The target is a MIP18 family-like domain-containing protein.

Target sequence: MTIPEQIRDIRDPEHPHSLEVLGVVRKELIEVDDEQSKVLVYFSPTITRCSLATLIGLSIKVKLLRSLPSRFKVRVEITPGTHETEEDINKQLADKERVAAAMENPNLAKMVNICLEGCF

Starting binder: PSARQIRRLRRIMRRNDRLDRRGSSSEQRRARYWREFNTPDGLEFAEALVTMMVEVYRRLERRGRPSDRARMRRTAFRMFSVYKIIERLKALQ

Predicted starting complex, target first:
């Protein structure tokens, strides 16, 4: 499966629709450098004050880390200008130790997995 | 958590499930939870509520009945809505 196909069906935590349907993710905002094993995904929360933007970003990052060969470096960032605290959220998503710690939280980890599984 | 706290959380869960069966929007859910948890001890209660809702979701998931899919959906959106309230409360501290 292509990278757009891997993330398009992730469930939005606020609306009963996928990230693709809501325009949160779009394939033109996904950058893949297979030679350097790098992936960059921009996502655009539906509102500038979305407090669930980190949950969305974690869901995308976890999906790609699970789905791609371990050689890939995955960056997930908010589309510039689409969120009030985008810089802080991008720092959180870039920090491997903070991402790992977030997934050790049983409630947060379950919420991420629910978004990824989509069985509701 | 005290017996009083548990009773409060159960009332919140029951009321919100009834309202969600009637078709609450995400914004209506968040407004209800904000009114409930915007209190000095609200963060602790909101986190306990998320834990209870995760357990409800896990039980429904393990049971695996197609008829539970709507209840699983409602439970998941309640969890996400309360998580948003938790993040908002943390930002005030």
């Amino acid at each position: 499966m292509t990278i757009p196909e891997q993330i398009r069906d992730i469930r939005d935590p606020e609306h009963p629709h996928s990230l693709e349907v809501l325009g949160v993710v779009r394939k033109e905002l996904i950058e893949v450098d297979d030679e350097q094993s790098k992936v960059l995904v921009y996502f655009s929360p539906t509102i500038t004050r979305c407090s669930l933007a980190t949950l969305i970003g974690l869901s995308i990052k976890v999906k790609l880390l699970r789905s791609l060969p371990s050689r890939f470096k995955v960056r997930v960032e908010i589309t510039p200008g689409t969120h009030e605290t985008e810089e802080d959220i991008n720092k959180q998503l870039a920090d491997k130790e903070r991402v790992a710690a977030a997934m050790e939280n049983p409630n947060l980890a379950k919420m991420v997995n629910i978004c990824l599984e989509g069985c509701f | 958590p005290s017996a009083r706290q548990i009773r409060r959380l159960r009332r919140i869960m029951r009321r919100n499930d009834r309202l969600d069966r009637r078709g609450s929007s995400s914004e209506q859910r968040r407004a209800r939870y904000w009114r409930e948890f915007n209190t000095p001890d609200g963060l602790e209660f909101a986190e306990a509520l998320v834990t209870m809702m995760v357990e409800v979701y896990r039980r429904l998931e393990r049971r695996g009945r197609p008829s539970d899919r709507a209840r699983m959906r409602r439970t998941a959106f309640r969890m996400f809505s309360v998580y948003k309230i938790i993040e908002r409360l943390k930002a005030l501290q």

Every structure and binding outcome here comes from computation rather than experiment.

## Trial 1: Phe80Leu

Phe80, on the binder's fourth helix, rests against the target's Pro13, Leu55, Met111 and Cys115. With leucine in its place, predicted binding shows a large loss relative to the parent, meaning the best design so far. The variant has no reliably modelled pose, perhaps because leucine is too small to cover this nonpolar patch. Phe80 stays.

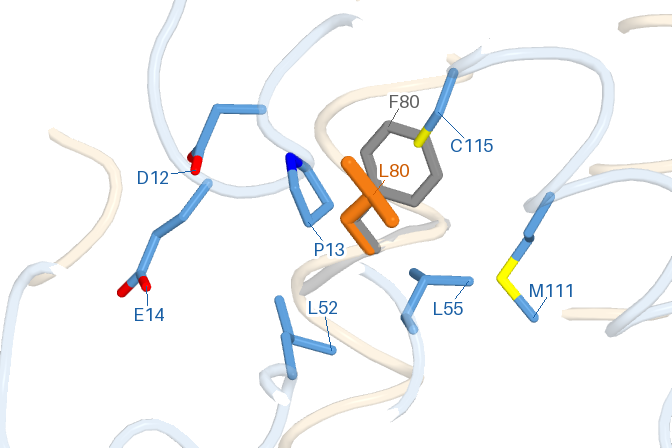
Phe80Leu overlaid on the parent's pose, with the old side chain gray, the new one orange, and target residues including Pro13, Leu55, Met111 and Cys115 blue. Throughout, dashed lines are the polar contacts of just the one model drawn; some don't hold up in repeat predictions, and the text doesn't count them.

## Trial 2: Lys84Asp

This swap reverses the charge of Lys84, which lies on helix 4 against the target's Ser51 and Leu52. The variant's predicted grip is far tighter than before, and it becomes the parent.

Asp84 keeps the Leu52 contact and hydrogen bonds to both the backbone and side chain of Ser51. A short carboxylate probably suits this spot because it can accept hydrogen bonds, which lysine's charged tip cannot. Elsewhere, binder Ser26 gains a hydrogen bond to target Glu14, binder Glu87 meets target Ser51, and binder Arg58 comes near the target's similarly charged Lys110.

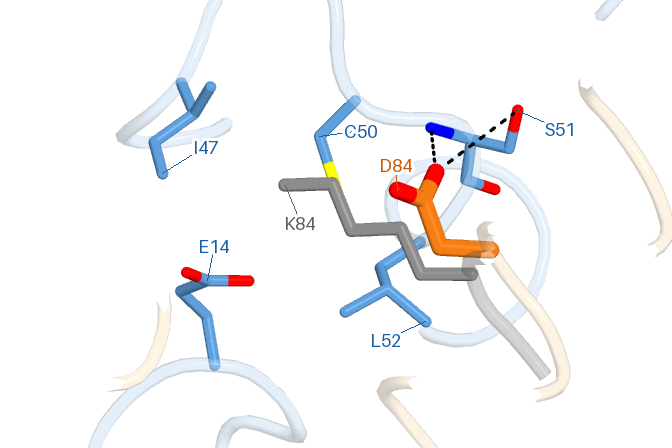
Lys84Asp beside target residues Cys50, Ser51 and Leu52.

## Trial 3: Tyr83Trp

Tyr83 on helix 4 nestles against the target's Leu52, Leu108 and Met111. Against the parent, the tryptophan variant loses heavily on predicted affinity. No dependable pose emerges, and the larger double ring may simply not fit among those side chains.

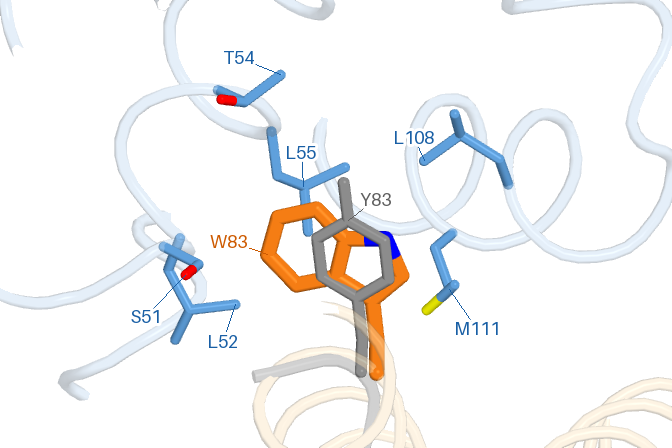
Tyr83Trp overlaid on the parent's pose, near target Leu52, Leu108 and Met111.

## Trial 4: Arg73Val

Earlier in helix 4, Arg73 leans on the target's Pro16 and Phe120. Should valine be adopted here, the target is expected to be held far more weakly. The binder's placement becomes uncertain. Arginine's long side chain offers packing surface as well as charge, and valine probably lacks the reach to replace it.

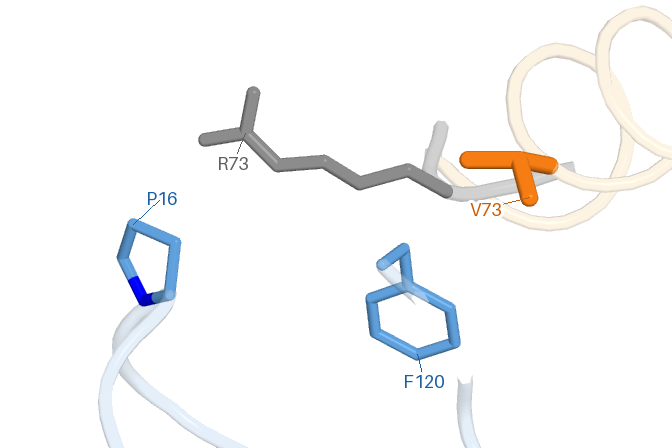
Arg73Val overlaid on the parent's pose, with target Pro16 and Phe120.

## Trial 5: Val50Thr

Val50, on the binder's third helix, touches the target's Asn107. Threonine has nearly the same shape, with a hydroxyl replacing a methyl. In computed binding, the result is a large loss. Thr50 still touches Asn107, so the contacts don't explain the drop, though the added polarity may be unwelcome.

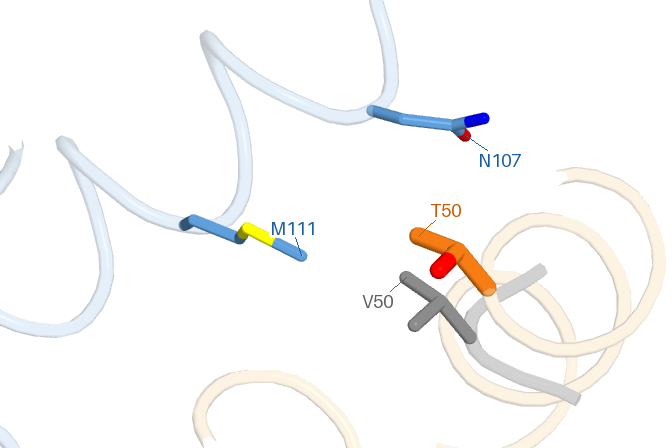
Val50Thr next to target Asn107 and Met111.

## Trial 6: Glu47Asp

Glu47 on helix 3 only grazes the target's Asn107, and aspartate carries the same charge on a shorter arm. The variant's modelled grip is far looser than before. It has no trustworthy pose, and so slight a contact hardly accounts for that. Aspartate's poorer fit to helices is one possible cause.

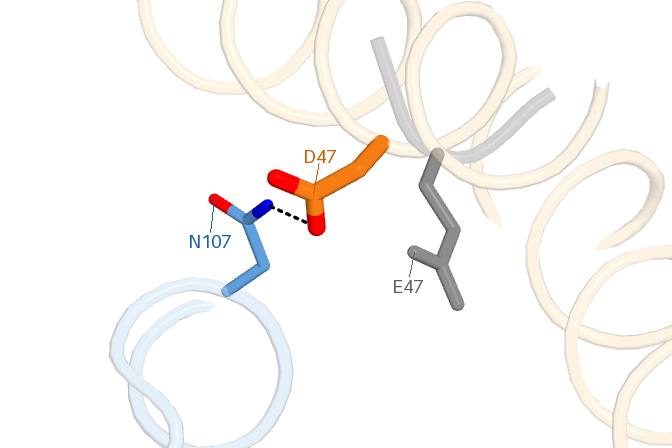
Glu47Asp near target Asn107.

## Trial 7: Tyr57Ile

Tyr57 on helix 3 lies against the target's Lys110 and Ile114. Compared with the parent, the isoleucine variant loses by a wide margin on predicted affinity. Its position on the target is unresolved. A short, branched side chain probably cannot span these residues as the ring does.

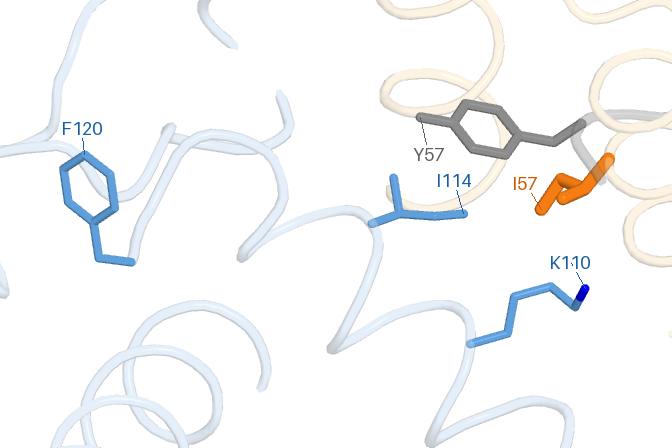
Tyr57Ile with target Lys110, Ile114 and Phe120.

## Trial 8: Ala76Phe

The small Ala76 on helix 4 meets the target's Phe120. If phenylalanine takes its place, the predicted hold on the target is much weaker. No convincing complex forms in the model, which suggests there is too little room here for a ring.

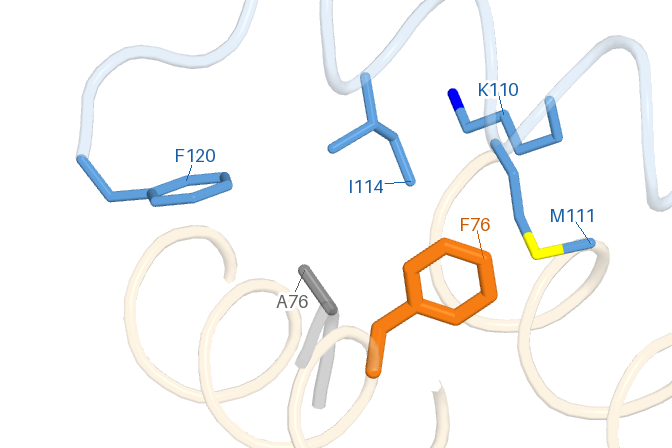
Ala76Phe overlaid on the parent's pose, near target Met111, Ile114 and Phe120.

## Trial 9: Glu87Val

Glu87 on helix 4, which contacts the target's Ser51, is swapped for valine. Predicted binding falls far below the parent's, and the pose is left in doubt. Valine may be too short and greasy for a site beside serine, and it is also less at home in a helix.

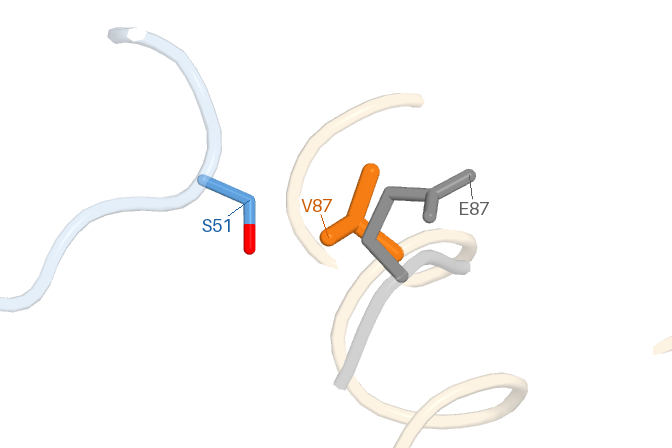
Glu87Val overlaid on the parent's pose, beside target Ser51.

## Trial 10: Val50His

Back on helix 3, histidine replaces Val50 against the target's Asn107. The predicted grip is much looser, with no reliable pose to inspect. Taken with the threonine swap, this suggests the position prefers a compact, nonpolar side chain.

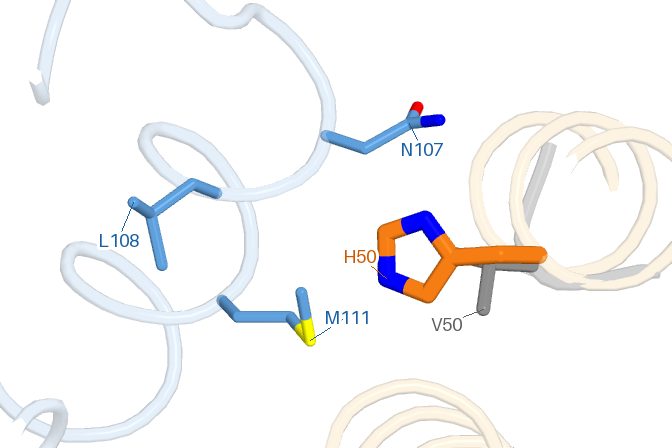
Val50His overlaid on the parent's pose, with target Asn107, Leu108 and Met111.

## Trial 11: Phe80Asp

In the current parent, Phe80 touches the target's Pro13, Leu52, Leu55, Met111, Ile114 and Cys115. Against that parent, the aspartate variant loses badly on computed affinity. It cannot be placed with confidence. Burying a charge here is probably costly, and since leucine also fares poorly, the ring's size and shape seem to matter too.

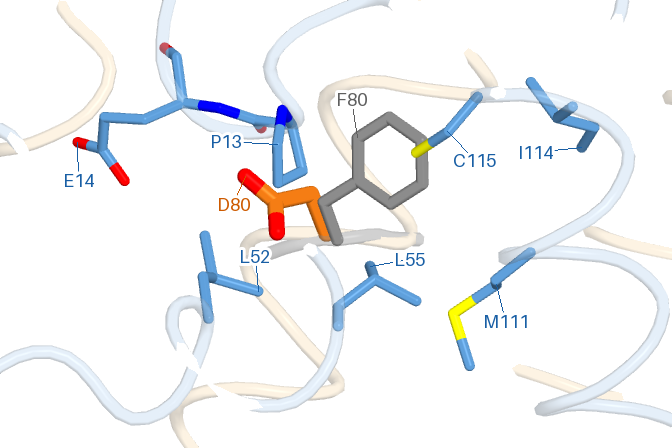
Phe80Asp overlaid on the parent's pose, among target Pro13, Leu52, Leu55, Met111, Ile114 and Cys115.

## Trial 12: Arg69Tyr

Arg69 on helix 4 just brushes the target's Cys119. Should tyrosine be adopted, the target is predicted to be held about equally tightly. Tyr69 makes fuller contact with Cys119, and binder Met79 reaches target Ile114, but this extra packing apparently adds little. The parent keeps Arg69.

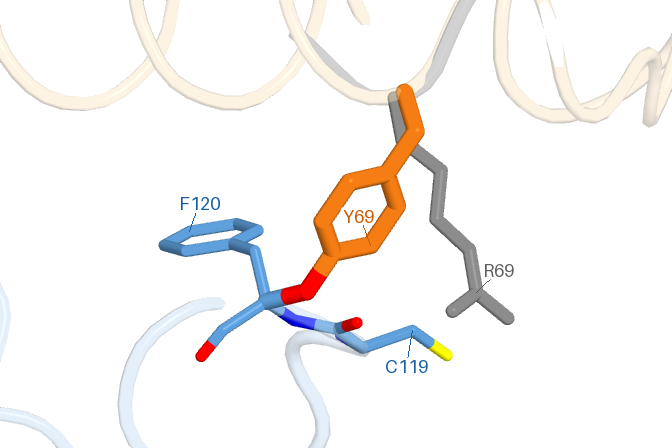
Arg69Tyr beside target Cys119 and Phe120.

## Trial 13: Glu87Tyr

This trial puts tyrosine in place of the binder's Glu87, next to the target's Ser51. For predicted binding, the result is a steep loss, and no clear pose emerges. Neither a small nonpolar side chain nor a large aromatic one replaces glutamate, so its charge or flexibility may be what counts.

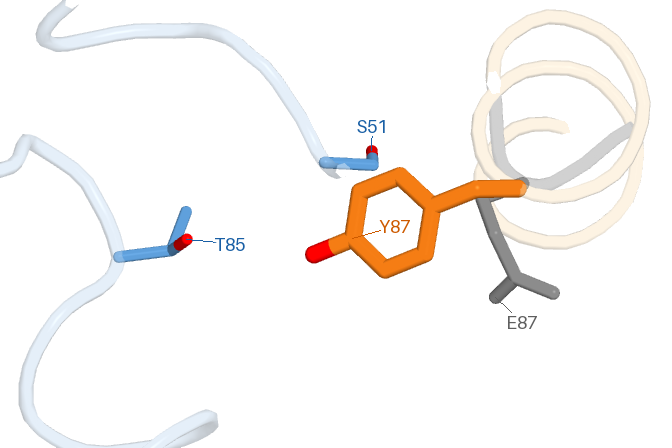
Glu87Tyr overlaid on the parent's pose, with target Ser51 and Thr85.

## Trial 14: Tyr83Lys

Lysine replaces the binder's Tyr83 amid the target's Leu52, Leu108 and Met111. The variant's computed grip is far looser than the parent's, and its docking is uncertain. These oily neighbours likely favor a ring of tyrosine's size over either a charged chain or the bulkier tryptophan.

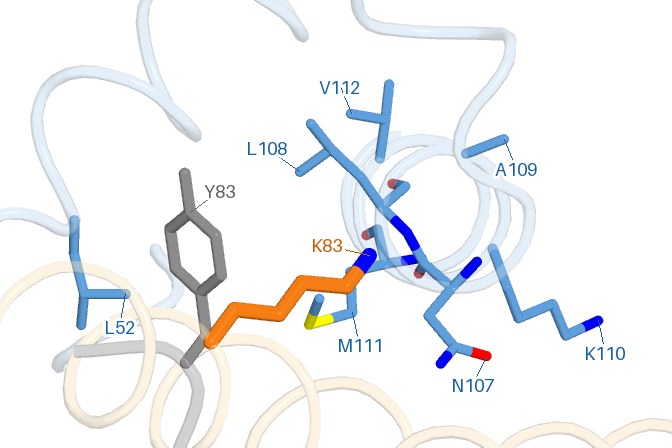
Tyr83Lys overlaid on the parent's pose, near target Leu52, Leu108 and Met111.

## Trial 15: Phe77His

Phe77 on helix 4 lies along the target loop of Pro13, Glu14, His15 and Pro16, and also touches target Phe120. Against the parent, the histidine variant loses on predicted affinity.

His77 keeps only the Phe120 contact. Binder Ala76 loses its own contact with that residue, while binder Met79 gains one with target Ile114. The smaller, more polar ring appears to be a poorer match for the loop's prolines.

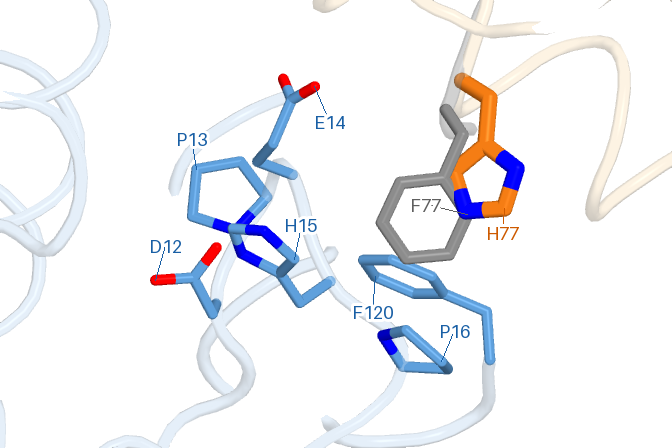
Phe77His with the target's Asp12 to Pro16 loop and Phe120.

## Trial 16: Phe45Met

Phe45 on helix 3 makes no lasting contact with the target. With methionine there, the target is expected to be held more tightly, and this variant becomes the parent.

Met45 has no steady contact either, but binder Met79 now touches target Ile114 and binder Asp84 touches target Cys50. The flexible methionine may let the binder's helices settle differently. That explanation is tentative, especially as the Met79 contact also appears in variants that bring no gain.

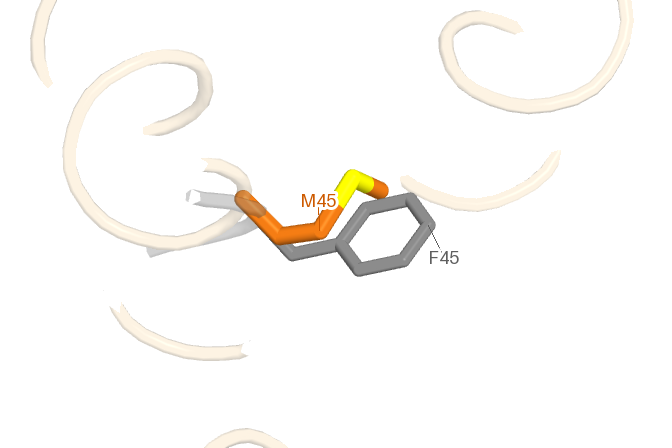
Phe45Met, with no target residue close enough to be drawn.

## Trial 17: Arg58Asp

Arg58 on helix 3 sits against the target's Lys110, positive beside positive, and aspartate reverses its charge. Predicted binding comes out about level with the parent's. Asp58 forms a salt bridge with Lys110, but lost arginine packing may offset it, and binder Glu61 already pairs with that lysine. Arg58 stays.

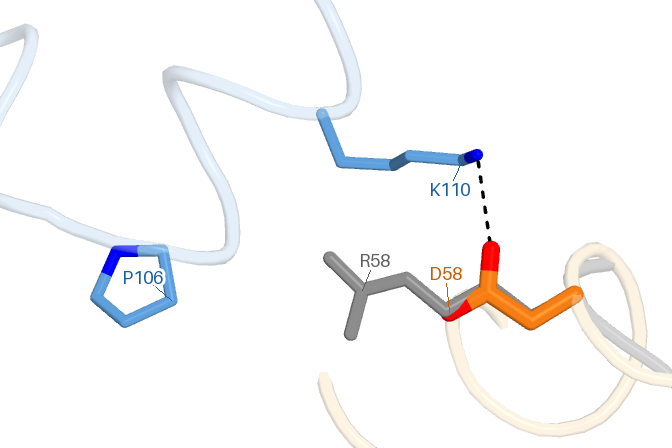
Arg58Asp near target Pro106 and Lys110.

## Trial 18: Tyr57Met

Methionine replaces the binder's Tyr57, which covers the target's Lys110 and Ile114. The modelled grip is far looser than before.

The pose shifts, and Met57 retains only Ile114. Binder Met79 loses touch with that residue, and binder Arg58's charge no longer lies near Lys110. With isoleucine also falling short, hydrophobicity alone seems unable to replace tyrosine's broad ring.

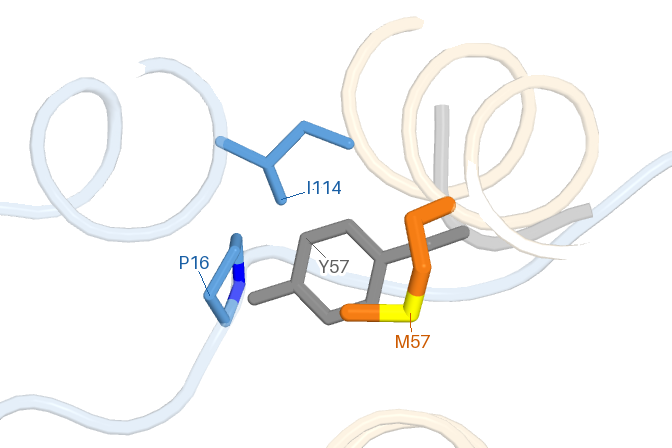
Tyr57Met, with the parent overlaid on the new pose, near target Pro16 and Ile114.

## Trial 19: Phe77Arg

The parent's Phe77 rests on the target loop from Pro13 to Pro16. Set against it, the arginine variant loses on predicted affinity. Arg77 only skims Pro13 and Pro16, and binder Asp84 loses its contact with target Cys50. As with histidine, a more polar side chain seems to lie less well along this loop, so Phe77 stays.

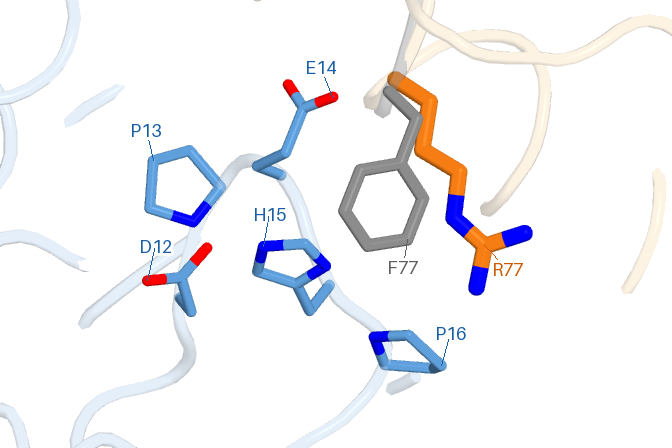
Phe77Arg beside the target's Asp12 to Pro16 loop.

## What this target wants

The best design carries Lys84Asp and Phe45Met, and its predicted binding is far better than the starting binder's.

Final binder: PSARQIRRLRRIMRRNDRLDRRGSSSEQRRARYWREFNTPDGLEMAEALVTMMVEVYRRLERRGRPSDRARMRRTAFRMFSVYDIIERLKALQ

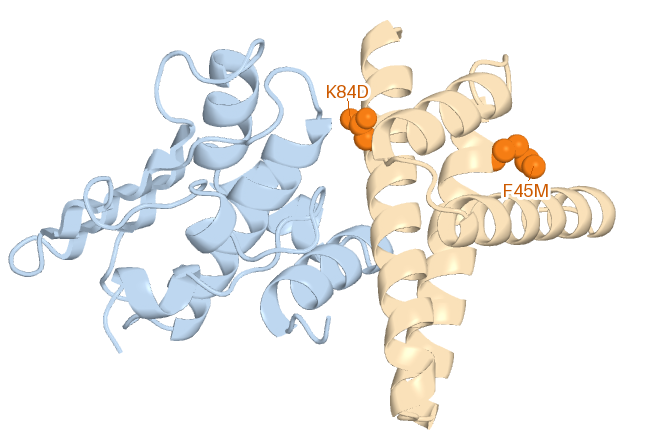
The whole final complex, with the target pale blue, the binder pale orange, and the side chains changed by Lys84Asp and Phe45Met as orange spheres.

The predictions favor an interface built on well-fitted aromatic rings. On binder helix 4, Phe77 covers the target's Pro13 to Pro16 loop, Phe80 fills the nonpolar patch around Leu55 and Met111, and Tyr83 meets Leu52, Leu108 and Met111. On helix 3, Tyr57 spans the target's Lys110 and Ile114.

Near the target's Ser51, they favor acidic binder residues, with Asp84 accepting hydrogen bonds and Glu87 alongside. They also prefer a small Ala76 and a long Arg73 by target Phe120, Glu47 and a nonpolar Val50 by target Asn107, and methionine at binder position 45, away from direct contact. Binder Ser26 and Arg30 pair with target Glu14, binder Thr51 with target Asn107, and binder Glu61 with target Lys110, though no swap tests these links.

The changes to avoid, by these predictions, are resizing the interface rings or trading them for aliphatic or more polar side chains, crowding binder position 76, adding polarity at 50, shortening 47 or 73, and giving up the glutamate at 87. Extra packing at 69 or a salt bridge from 58 leaves expected affinity about where it was.